# Substitutions in an antibody Fv against a histidine triad domain protein

The target is a bacterial histidine triad domain protein: MSFTLFEKICAGEIPADIVYQDDQCVCFRDIGPQAPTHLLLVPRKPIPRLSLADEGDAALLGHMMLAAGKIARSLGIDESGFRLVINNGPDAGEAVPHLHMHILAGRKLEWPPG

The starting Fv has a heavy chain (HC) and a light chain (LC), each numbered sequentially: VH: QVQLVQSGAEVKKPGASVKVSCKASGYTFTGYDMNWVRQAPGQGLEWMGIIFFYAGYAYYDEKFQGRVTMTRDTSISTAYMELSRLRSDDTAVYYCAREEYTGPELEEYWGQGTTVTVSS VL: DIQMTQSPSFLSASVGDRVTITCRASQSRIDYFAWYQQKPEKAPKRLIYKASTLDSGVPSRFSGSGSGTEFTLTISSLQPEDFATYYCQQDSLFSVTFGQGTKLEIK

Computed backbone of the complex, before any changes:
């Protein structure tokens, strides 16, 4: 009994509004958006959180960073701007134990972030 | 330490519904997914489904499609399982169970079980 | 669905014996595999997860092995407290199923 919500979304067992996918990662719209554009980019490999990734994950993590840029260009949010957020652990508000990168855009994003 | 505390025993008549609750508590609380497993008297374990707390999605075993509804209330850290159109063979102990990563290790927690008896 | 068939369904053994319980899957697409122990009137307790990883607090006499369609639980030296029913459990992306159970009785 160890599958995460995002594993089932990546496998197509739970429907999601997928905006990008490849053999390493999937990006879909958050159902509770906090911005006009709110995406979740997740690795197919179920890494629980960033702090538990290891050296063997370097290529995957780099791929996800580049994928975020490609997705932003394809959606036209690269010039207006976007923010990437990875929540790691309770104080950061981690809600799903499967590494995910929030892509937030479509409004002025404030500082400090939280 | 995480604890799962379930609602008390229920006696129901055939055709009725039952709703079992499972409240999570403890000062470390991560991972909101809750599995439901039942066990009829003298029988093995039977997985019923899972509720994913983040999105409120539920995923059910085929045997229970159409009779089971799993929900949650994130404000009180509580999962619910409702089984409708009860029959005598739904008599069982119903368990909630969840998993949580503590570092690289995957810990597993079970509720104490809720006995549901369906009799005429 | 992936059916899990345990062998044997009932096992009687003496303290100190090496005991092996086998679980066979109807299909090889299993992404998660675990072994559980259940004593009367108690919730199941996980012993082994990811086929071979020993859960915390579980005695080292328990071990798990296997892949594909065949998995084994081994108790290297049976103790009186090991009297229980044992279940294998698989999780694929499509289903979660348990084996029918193996009741282990200590002579």
């Amino acid at each position: 009994m160890s599958f995460t919500l995002f594993e089932k979304i990546c496998a197509g067992e739970i429907p999601a509004d997928i905006v990008y996918q490849d053999d390493q990662c999937v990006c879909f719209r958050d159902i509770g958006p906090q911005a006009p554009t709110h995406l979740l980019l997740v690795p197919r490999k179920p890494i629980p959180r960033l702090s538990l990734a290891d050296e063997g994950d370097a290529a995957l993590l780099g791929h996800m960073m580049l994928a975020a840029g490609k997705i932003a260009r394809s959606l036209g949010i690269d010039e207006s701007g976007f923010r990437l957020v990875i929540n790691n652990g309770p104080d950061a508000g981690e809600a799903v134990p499967h590494l995910h990168m929030h892509i937030l855009a479509g409004r002025k994003l404030e500082w400090p972030p939280g | 330490q995480v604890q799962l505390v379930q609602s008390g025993a229920e006696v129901k008549k055939p055709g009725a519904s039952v709703k079992v609750s499972c409240k999570a508590s403890g000062y470390t609380f991560t991972g909101y997914d809750m599995n439901w497993v039942r066990q009829a008297p003298g029988q093995g374990l039977e997985w019923m489904g899972i509720i994913f707390f983040y999105a409120g999605y539920a995923y059910y075993d085929e045997k229970f499609q159409g009779r089971v509804t799993m929900t949650r209330d994130t404000s009180i850290s509580t999962a619910y399982m409702e089984l409708s159109r009860l029959r005598s063979d739904d008599t069982a102990v119903y368990y909630c169970a969840r998993e949580e990563y503590t570092g690289p290790e995957l810990e597993e927690y079970w509720g104490q079980g809720t006995t549901v008896t369906v009799s005429s | 669905d992936i059916q899990m068939t345990q062998s044997p369904s009932f096992l009687s053994a003496s303290v100190g014996d090496r005991v092996t319980i086998t679980c066979r899957a109807s299909q090889s697409r299993i992404d998660y595999f675990a072994w559980y122990q259940q004593k009367p009137e108690k919730a199941p307790k996980r012993l082994i997860y990811k086929a071979s990883t020993l859960d915390s607090g579980v005695p080292s006499r328990f071990s798990g092995s296997g892949s594909g369609t065949e998995f084994t639980l081994t108790i290297s030296s049976l103790q009186p407290e090991d009297f229980a029913t044992y279940y294998c459990q698989q999780d694929s992306l499509f289903s979660v199923t348990f084996g029918q159970g193996t009741k282990l009785e200590i002579k």

Every effect described here comes from assessing a predicted interface, so structures and outcomes alike are computed, not measured.

## The third loops of HC and LC

HC P104N is predicted to leave binding about the same, and the starting design remains the parent. HC Pro104 only grazes target Leu52, whereas asparagine rests against it. Elsewhere, HC Glu99 and LC Tyr32 trade packing on target Ser2 for contacts with Met1 and Phe3, respectively, so gains and losses may cancel.

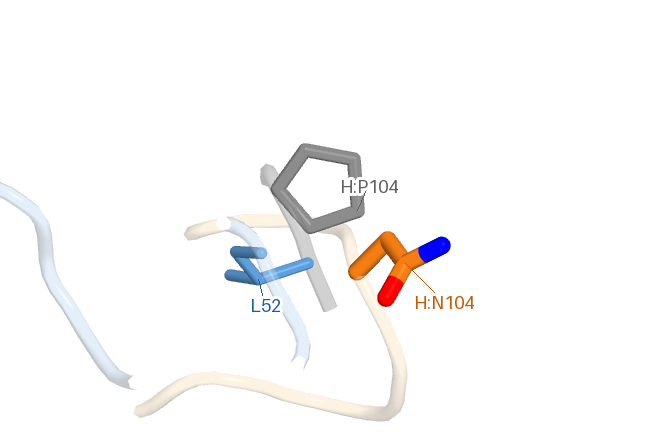
HC P104N beside target Leu52, with the old side chain in gray overlaid on the new pose, the new one in orange and the target in blue. Only one of the repeated predictions is pictured each time, with dashes for its possible hydrogen bonds; a bond that most other predictions lack is treated as absent in the text.

LC L93F is expected to reduce affinity sharply. In the parent, LC Leu93 lies against target Phe3 and its backbone hydrogen-bonds to Lys8. The variant cannot be placed reliably on the target, so its contacts are unknown, but a rigid ring may not fit where leucine does.

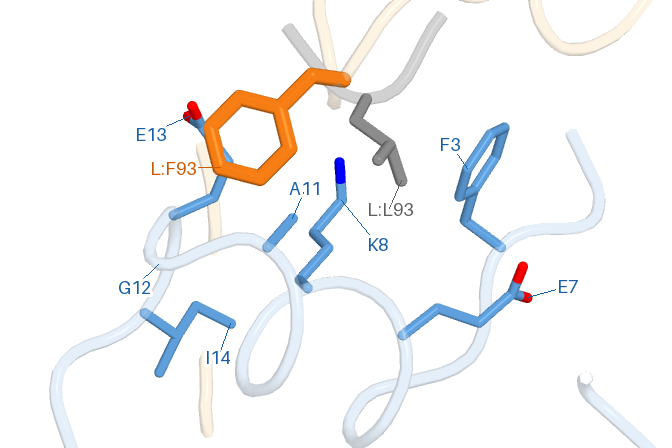
LC L93F overlaid on the parent's pose, among target residues including Phe3, Lys8, Ala11 and Glu13.

## CDR-H2 at target Thr4, Leu5 and Ile14

A large drop in predicted binding follows HC F52T. The ring of HC Phe52 covers target Thr4, Leu5 and Ile14, a mostly nonpolar patch, and no dependable complex emerges without it. Threonine is probably too short and polar to cover the same surface.

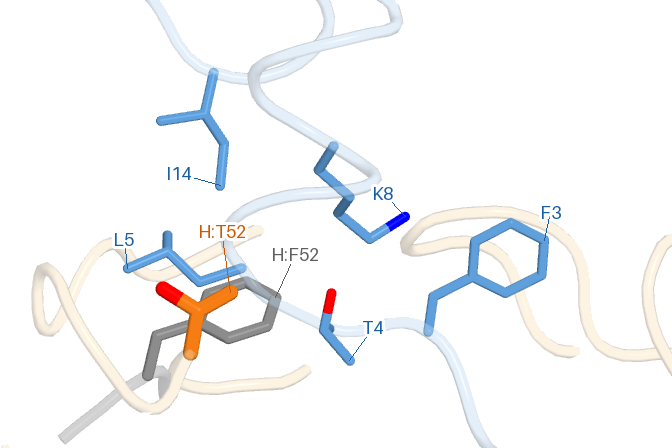
HC F52T overlaid on the parent's pose, with target Phe3, Thr4, Leu5, Lys8 and Ile14.

HC F52M is also predicted to diminish binding greatly, and the variant's placement is again uncertain. Methionine is hydrophobic and longer than threonine, but it is flexible and lacks a flat face. Together, these variants suggest that the patch needs the shape of a ring as well as nonpolar character. HC Phe52 stays.

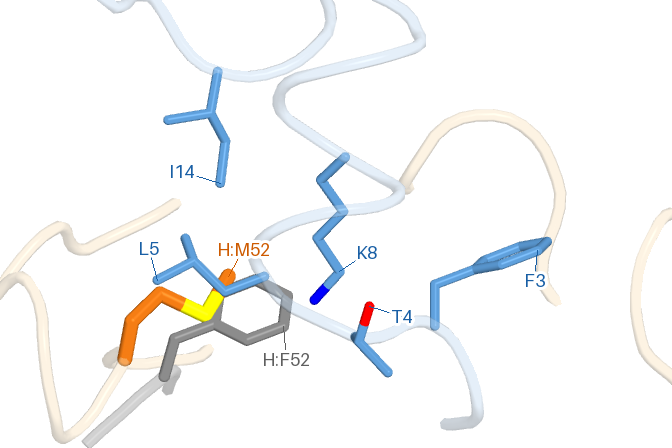
HC F52M with target Phe3, Thr4, Leu5, Lys8 and Ile14.

## CDR-L3 near the target's N-terminus

With LC S92Y, expected affinity is essentially unchanged, and the parent is kept. Neither serine nor tyrosine makes a lasting contact with the target. Other contacts shift in both directions: HC Tyr101 reaches target Arg49, for example, while LC Asp31 comes near the like charge of target Glu13.

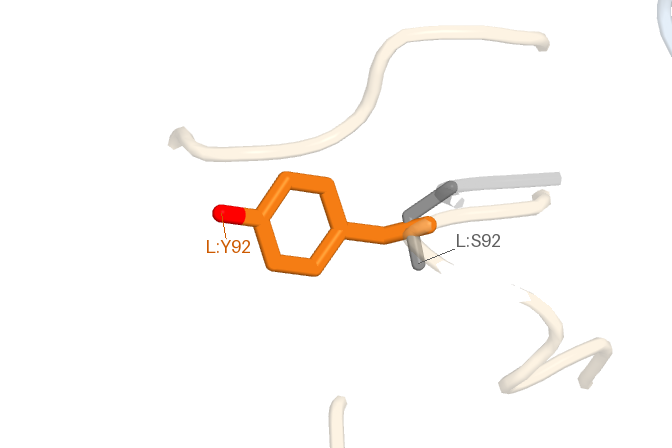
LC S92Y with the parent overlaid on the new pose and no target residue near enough to draw.

LC D91F is predicted to diminish binding severely. LC Asp91 sits against target Phe3, and with phenylalanine in its place there is no trustworthy bound arrangement. Pairing aromatic rings helps only when there is room for them, and this position probably has too little.

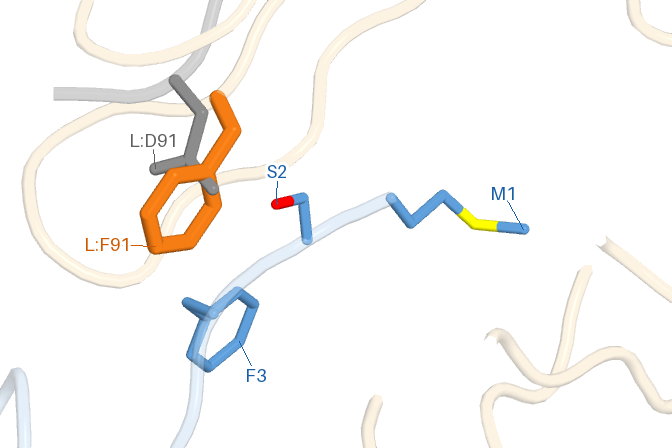
LC D91F beside target Met1, Ser2 and Phe3.

## The tyrosines of CDR-H2

HC Y54F is expected to reduce affinity and is set aside. HC Tyr54 contacts target Asp30, Ala95 and Val96, and hydrogen-bonds to Asp30. Phenylalanine keeps the nonpolar partners but loses the aspartate. Since the rings differ only by a hydroxyl, that polar group is the likely source of the difference.

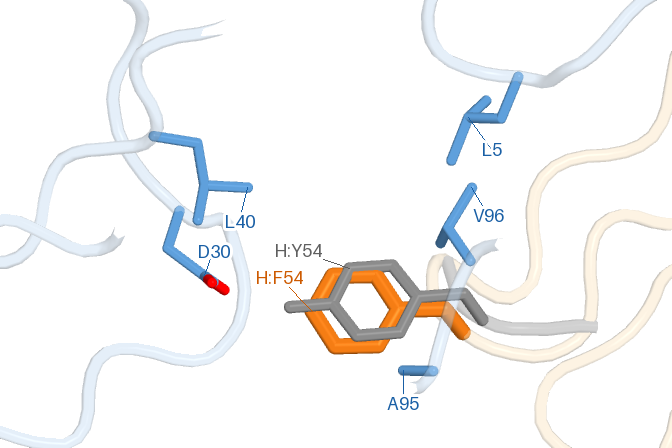
HC Y54F with target residues including Asp30, Ala95 and Val96.

Predicted binding falls steeply with HC Y57G. HC Tyr57 leans on target Ile14 in the parent, while the variant finds no convincing position on the target. Glycine removes the whole side chain and frees the backbone, so lost packing and a looser loop may both contribute.

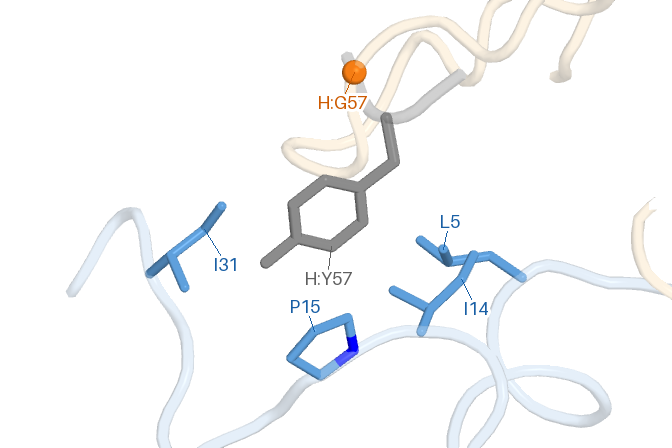
HC Y57G with target Leu5, Ile14, Pro15 and Ile31.

## CDR-H1

HC D33W is expected to reduce affinity by a wide margin. HC Asp33 only skims target Phe3, Thr4 and Leu5, but light contact need not mean spare room. The modelled complex becomes unreliable with tryptophan, perhaps because the indole is too large for the gap.

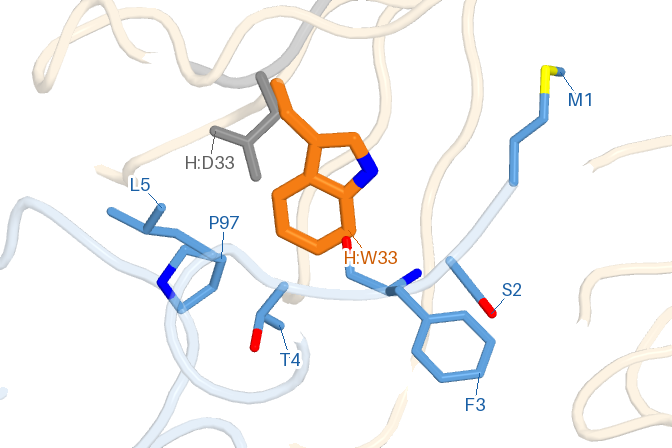
HC D33W overlaid on the parent's pose, near target Met1 through Leu5 and Pro97.

HC F29Y is predicted to boost binding, and this variant becomes the parent. HC Phe29 has no stable contact with the target. Tyrosine hydrogen-bonds to target Arg49 and settles against Arg49, Gly89, Pro90 and Glu94, while neighboring HC Thr28 also meets Pro90. The added hydroxyl appears to suit this partly charged surface, anchoring the ring where it can pack.

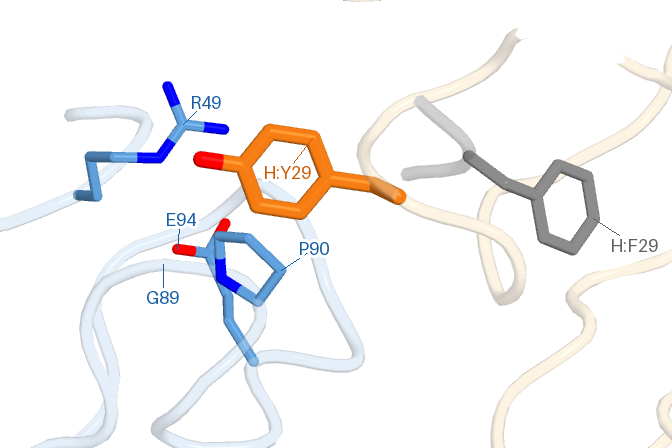
HC F29Y with target Arg49, Gly89, Pro90 and Glu94.

## CDR-H2 at target Ile31

HC A55V is expected to reduce affinity relative to the new parent and is not kept. HC Ala55 brushes target Ile31, whereas valine presses against both Leu5 and Ile31, and HC Tyr57 gains contact with target Pro15. These added contacts do not explain the loss. A branched side chain might strain the loop, but that is conjecture.

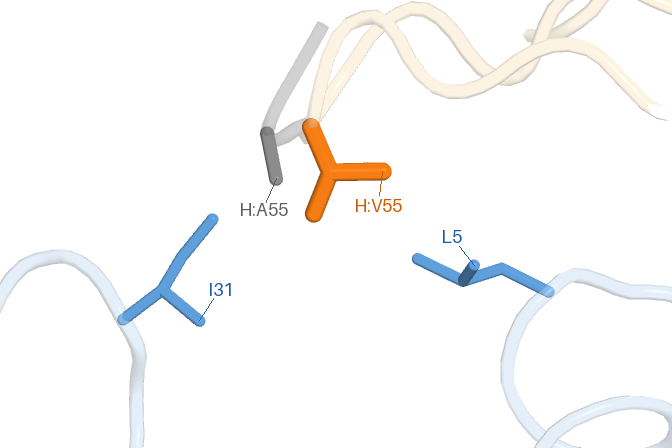
HC A55V beside target Leu5 and Ile31.

## CDR-L3 from target Glu13 to the N-terminus

LC F94K is expected to enhance affinity and is carried forward alongside HC F29Y. LC Phe94 lies against target Glu13 without offering its charge a partner. Lysine preserves the packing and adds a salt bridge, which plausibly accounts for the gain. Target Ser2 also picks up a hydrogen bond from HC Asn35 and contact with LC Val96.

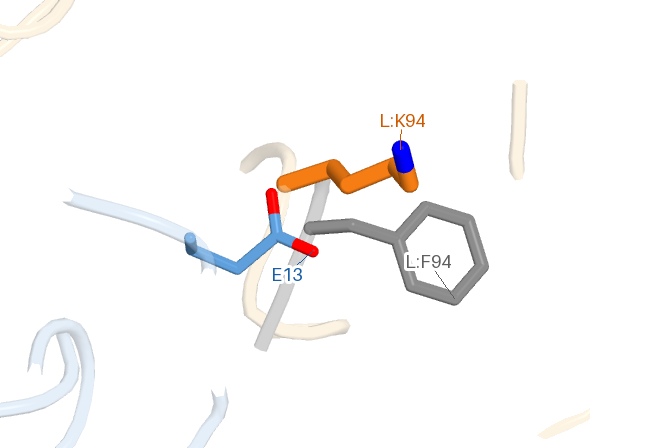
LC F94K beside target Glu13.

A further boost in binding is predicted for LC D91S, which joins the parent. By this stage, LC Asp91 contacts target Ser2 and Phe3 and hydrogen-bonds to the Phe3 backbone. Serine stays against Phe3 but bonds to the backbone of Met1. Among other shifts, HC Ile50 meets target Ser2 and HC Phe52 leaves target Ile14. Taken with LC D91F, this suggests a tight site suited to a small, neutral, polar side chain.

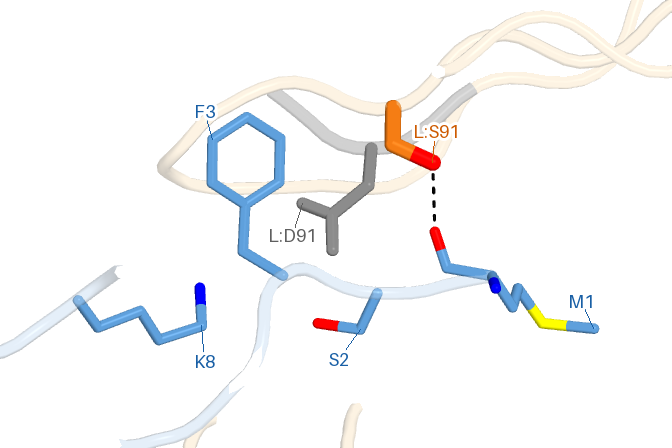
LC D91S with target Met1, Ser2, Phe3 and Lys8.

LC S92F is predicted to diminish binding greatly, so serine stays. LC Ser92 lightly touches target Phe3, and phenylalanine holds no consistent contact. Target Phe3 now meets HC Trp47, HC Ile50 and HC Phe52, while HC contacts with target Ser2, Lys8 and Glu13 are lost, which points to an indirect rearrangement. Bulk alone is a poor explanation, because tyrosine is tolerated here in the starting design. The missing hydroxyl or the changed neighbors at LC positions 91 and 94 could matter.

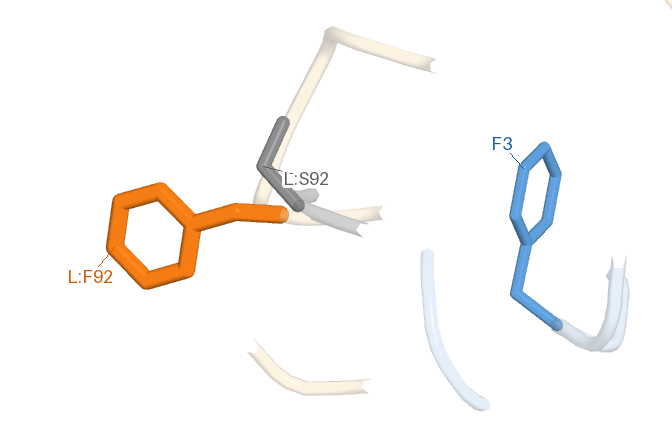
LC S92F near target Phe3.

## CDR-H2 at target Ser2 and Ile14

HC I50V makes no appreciable difference to expected affinity, and the parent stands. Isoleucine and valine both rest on target Ser2. Each is branched and hydrophobic, and the extra carbon of isoleucine seems to add little.

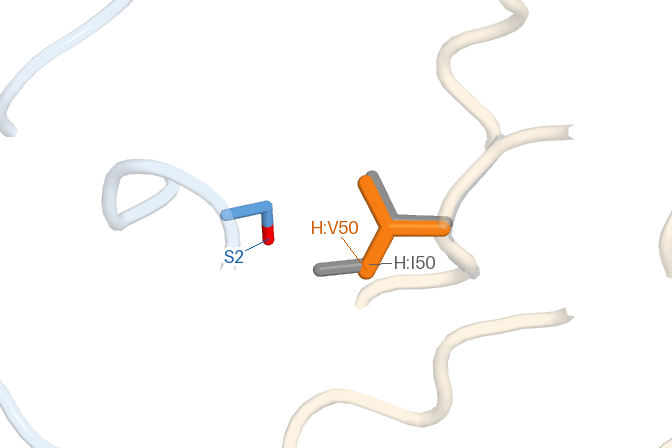
HC I50V beside target Ser2.

HC Y57D is expected to reduce affinity and is not adopted. Where tyrosine lies against target Ile14, aspartate makes only glancing contact with Leu5 and Ile14. HC Phe52 regains target Ile14 and HC Tyr54 regains its hydrogen bond to target Asp30, but HC Ile50 loses target Ser2. As with glycine, the likely cost is removing a ring from a nonpolar surface.

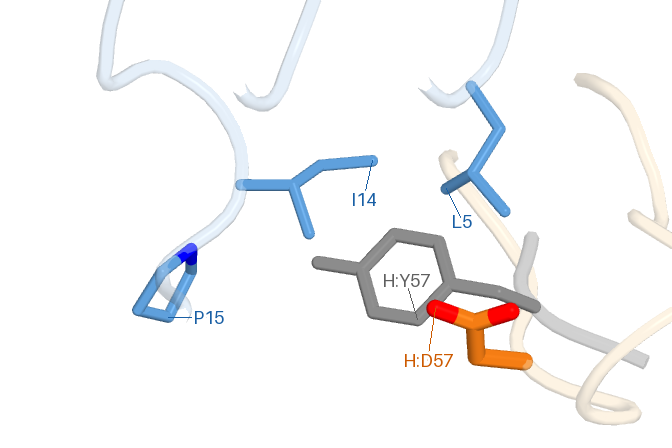
HC Y57D with target Leu5, Ile14 and Pro15.

## The whole interface

The best design combines HC F29Y + LC D91S + LC F94K, which together are expected to enhance affinity greatly over the start in a confidently modelled complex: VH: QVQLVQSGAEVKKPGASVKVSCKASGYTYTGYDMNWVRQAPGQGLEWMGIIFFYAGYAYYDEKFQGRVTMTRDTSISTAYMELSRLRSDDTAVYYCAREEYTGPELEEYWGQGTTVTVSS VL: DIQMTQSPSFLSASVGDRVTITCRASQSRIDYFAWYQQKPEKAPKRLIYKASTLDSGVPSRFSGSGSGTEFTLTISSLQPEDFATYYCQQSSLKSVTFGQGTKLEIK

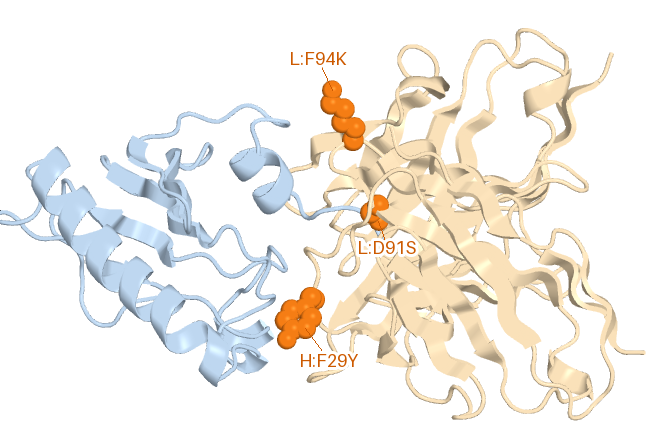
The final complex, with the target in pale blue, the binder in pale orange and the side chains that differ from the start as orange spheres.

The predictions favor a binder that fits closely around the target's N-terminus. HC Asn35, HC Glu99, HC Trp110 and LC Val96 surround target Met1, although no variant tests them. LC position 91 does best with a small polar residue that can bond to the target backbone. LC position 93 favors leucine over phenylalanine against target Phe3, Lys8, Ala11 and Glu13, while HC position 50 accepts isoleucine or valine.

On the nonpolar surface around target Leu5 and Ile14, the predictions favor aromatic rings at HC positions 52 and 57. Near charged target residues, they favor polar partners: tyrosine at HC position 29 for Arg49, tyrosine at HC position 54 near Asp30, and lysine at LC position 94 for Glu13. The Arg49 hydrogen bond persists in the final model, but the Asp30 bond and the Glu13 salt bridge do not, so those explanations are less secure.

The substitutions to avoid, by these predictions, are those that strip the CDR-H2 rings or the hydroxyl of HC Tyr54, add bulk at HC positions 33 and 55 or LC positions 91 and 93, or place phenylalanine at LC position 92 in the final loop.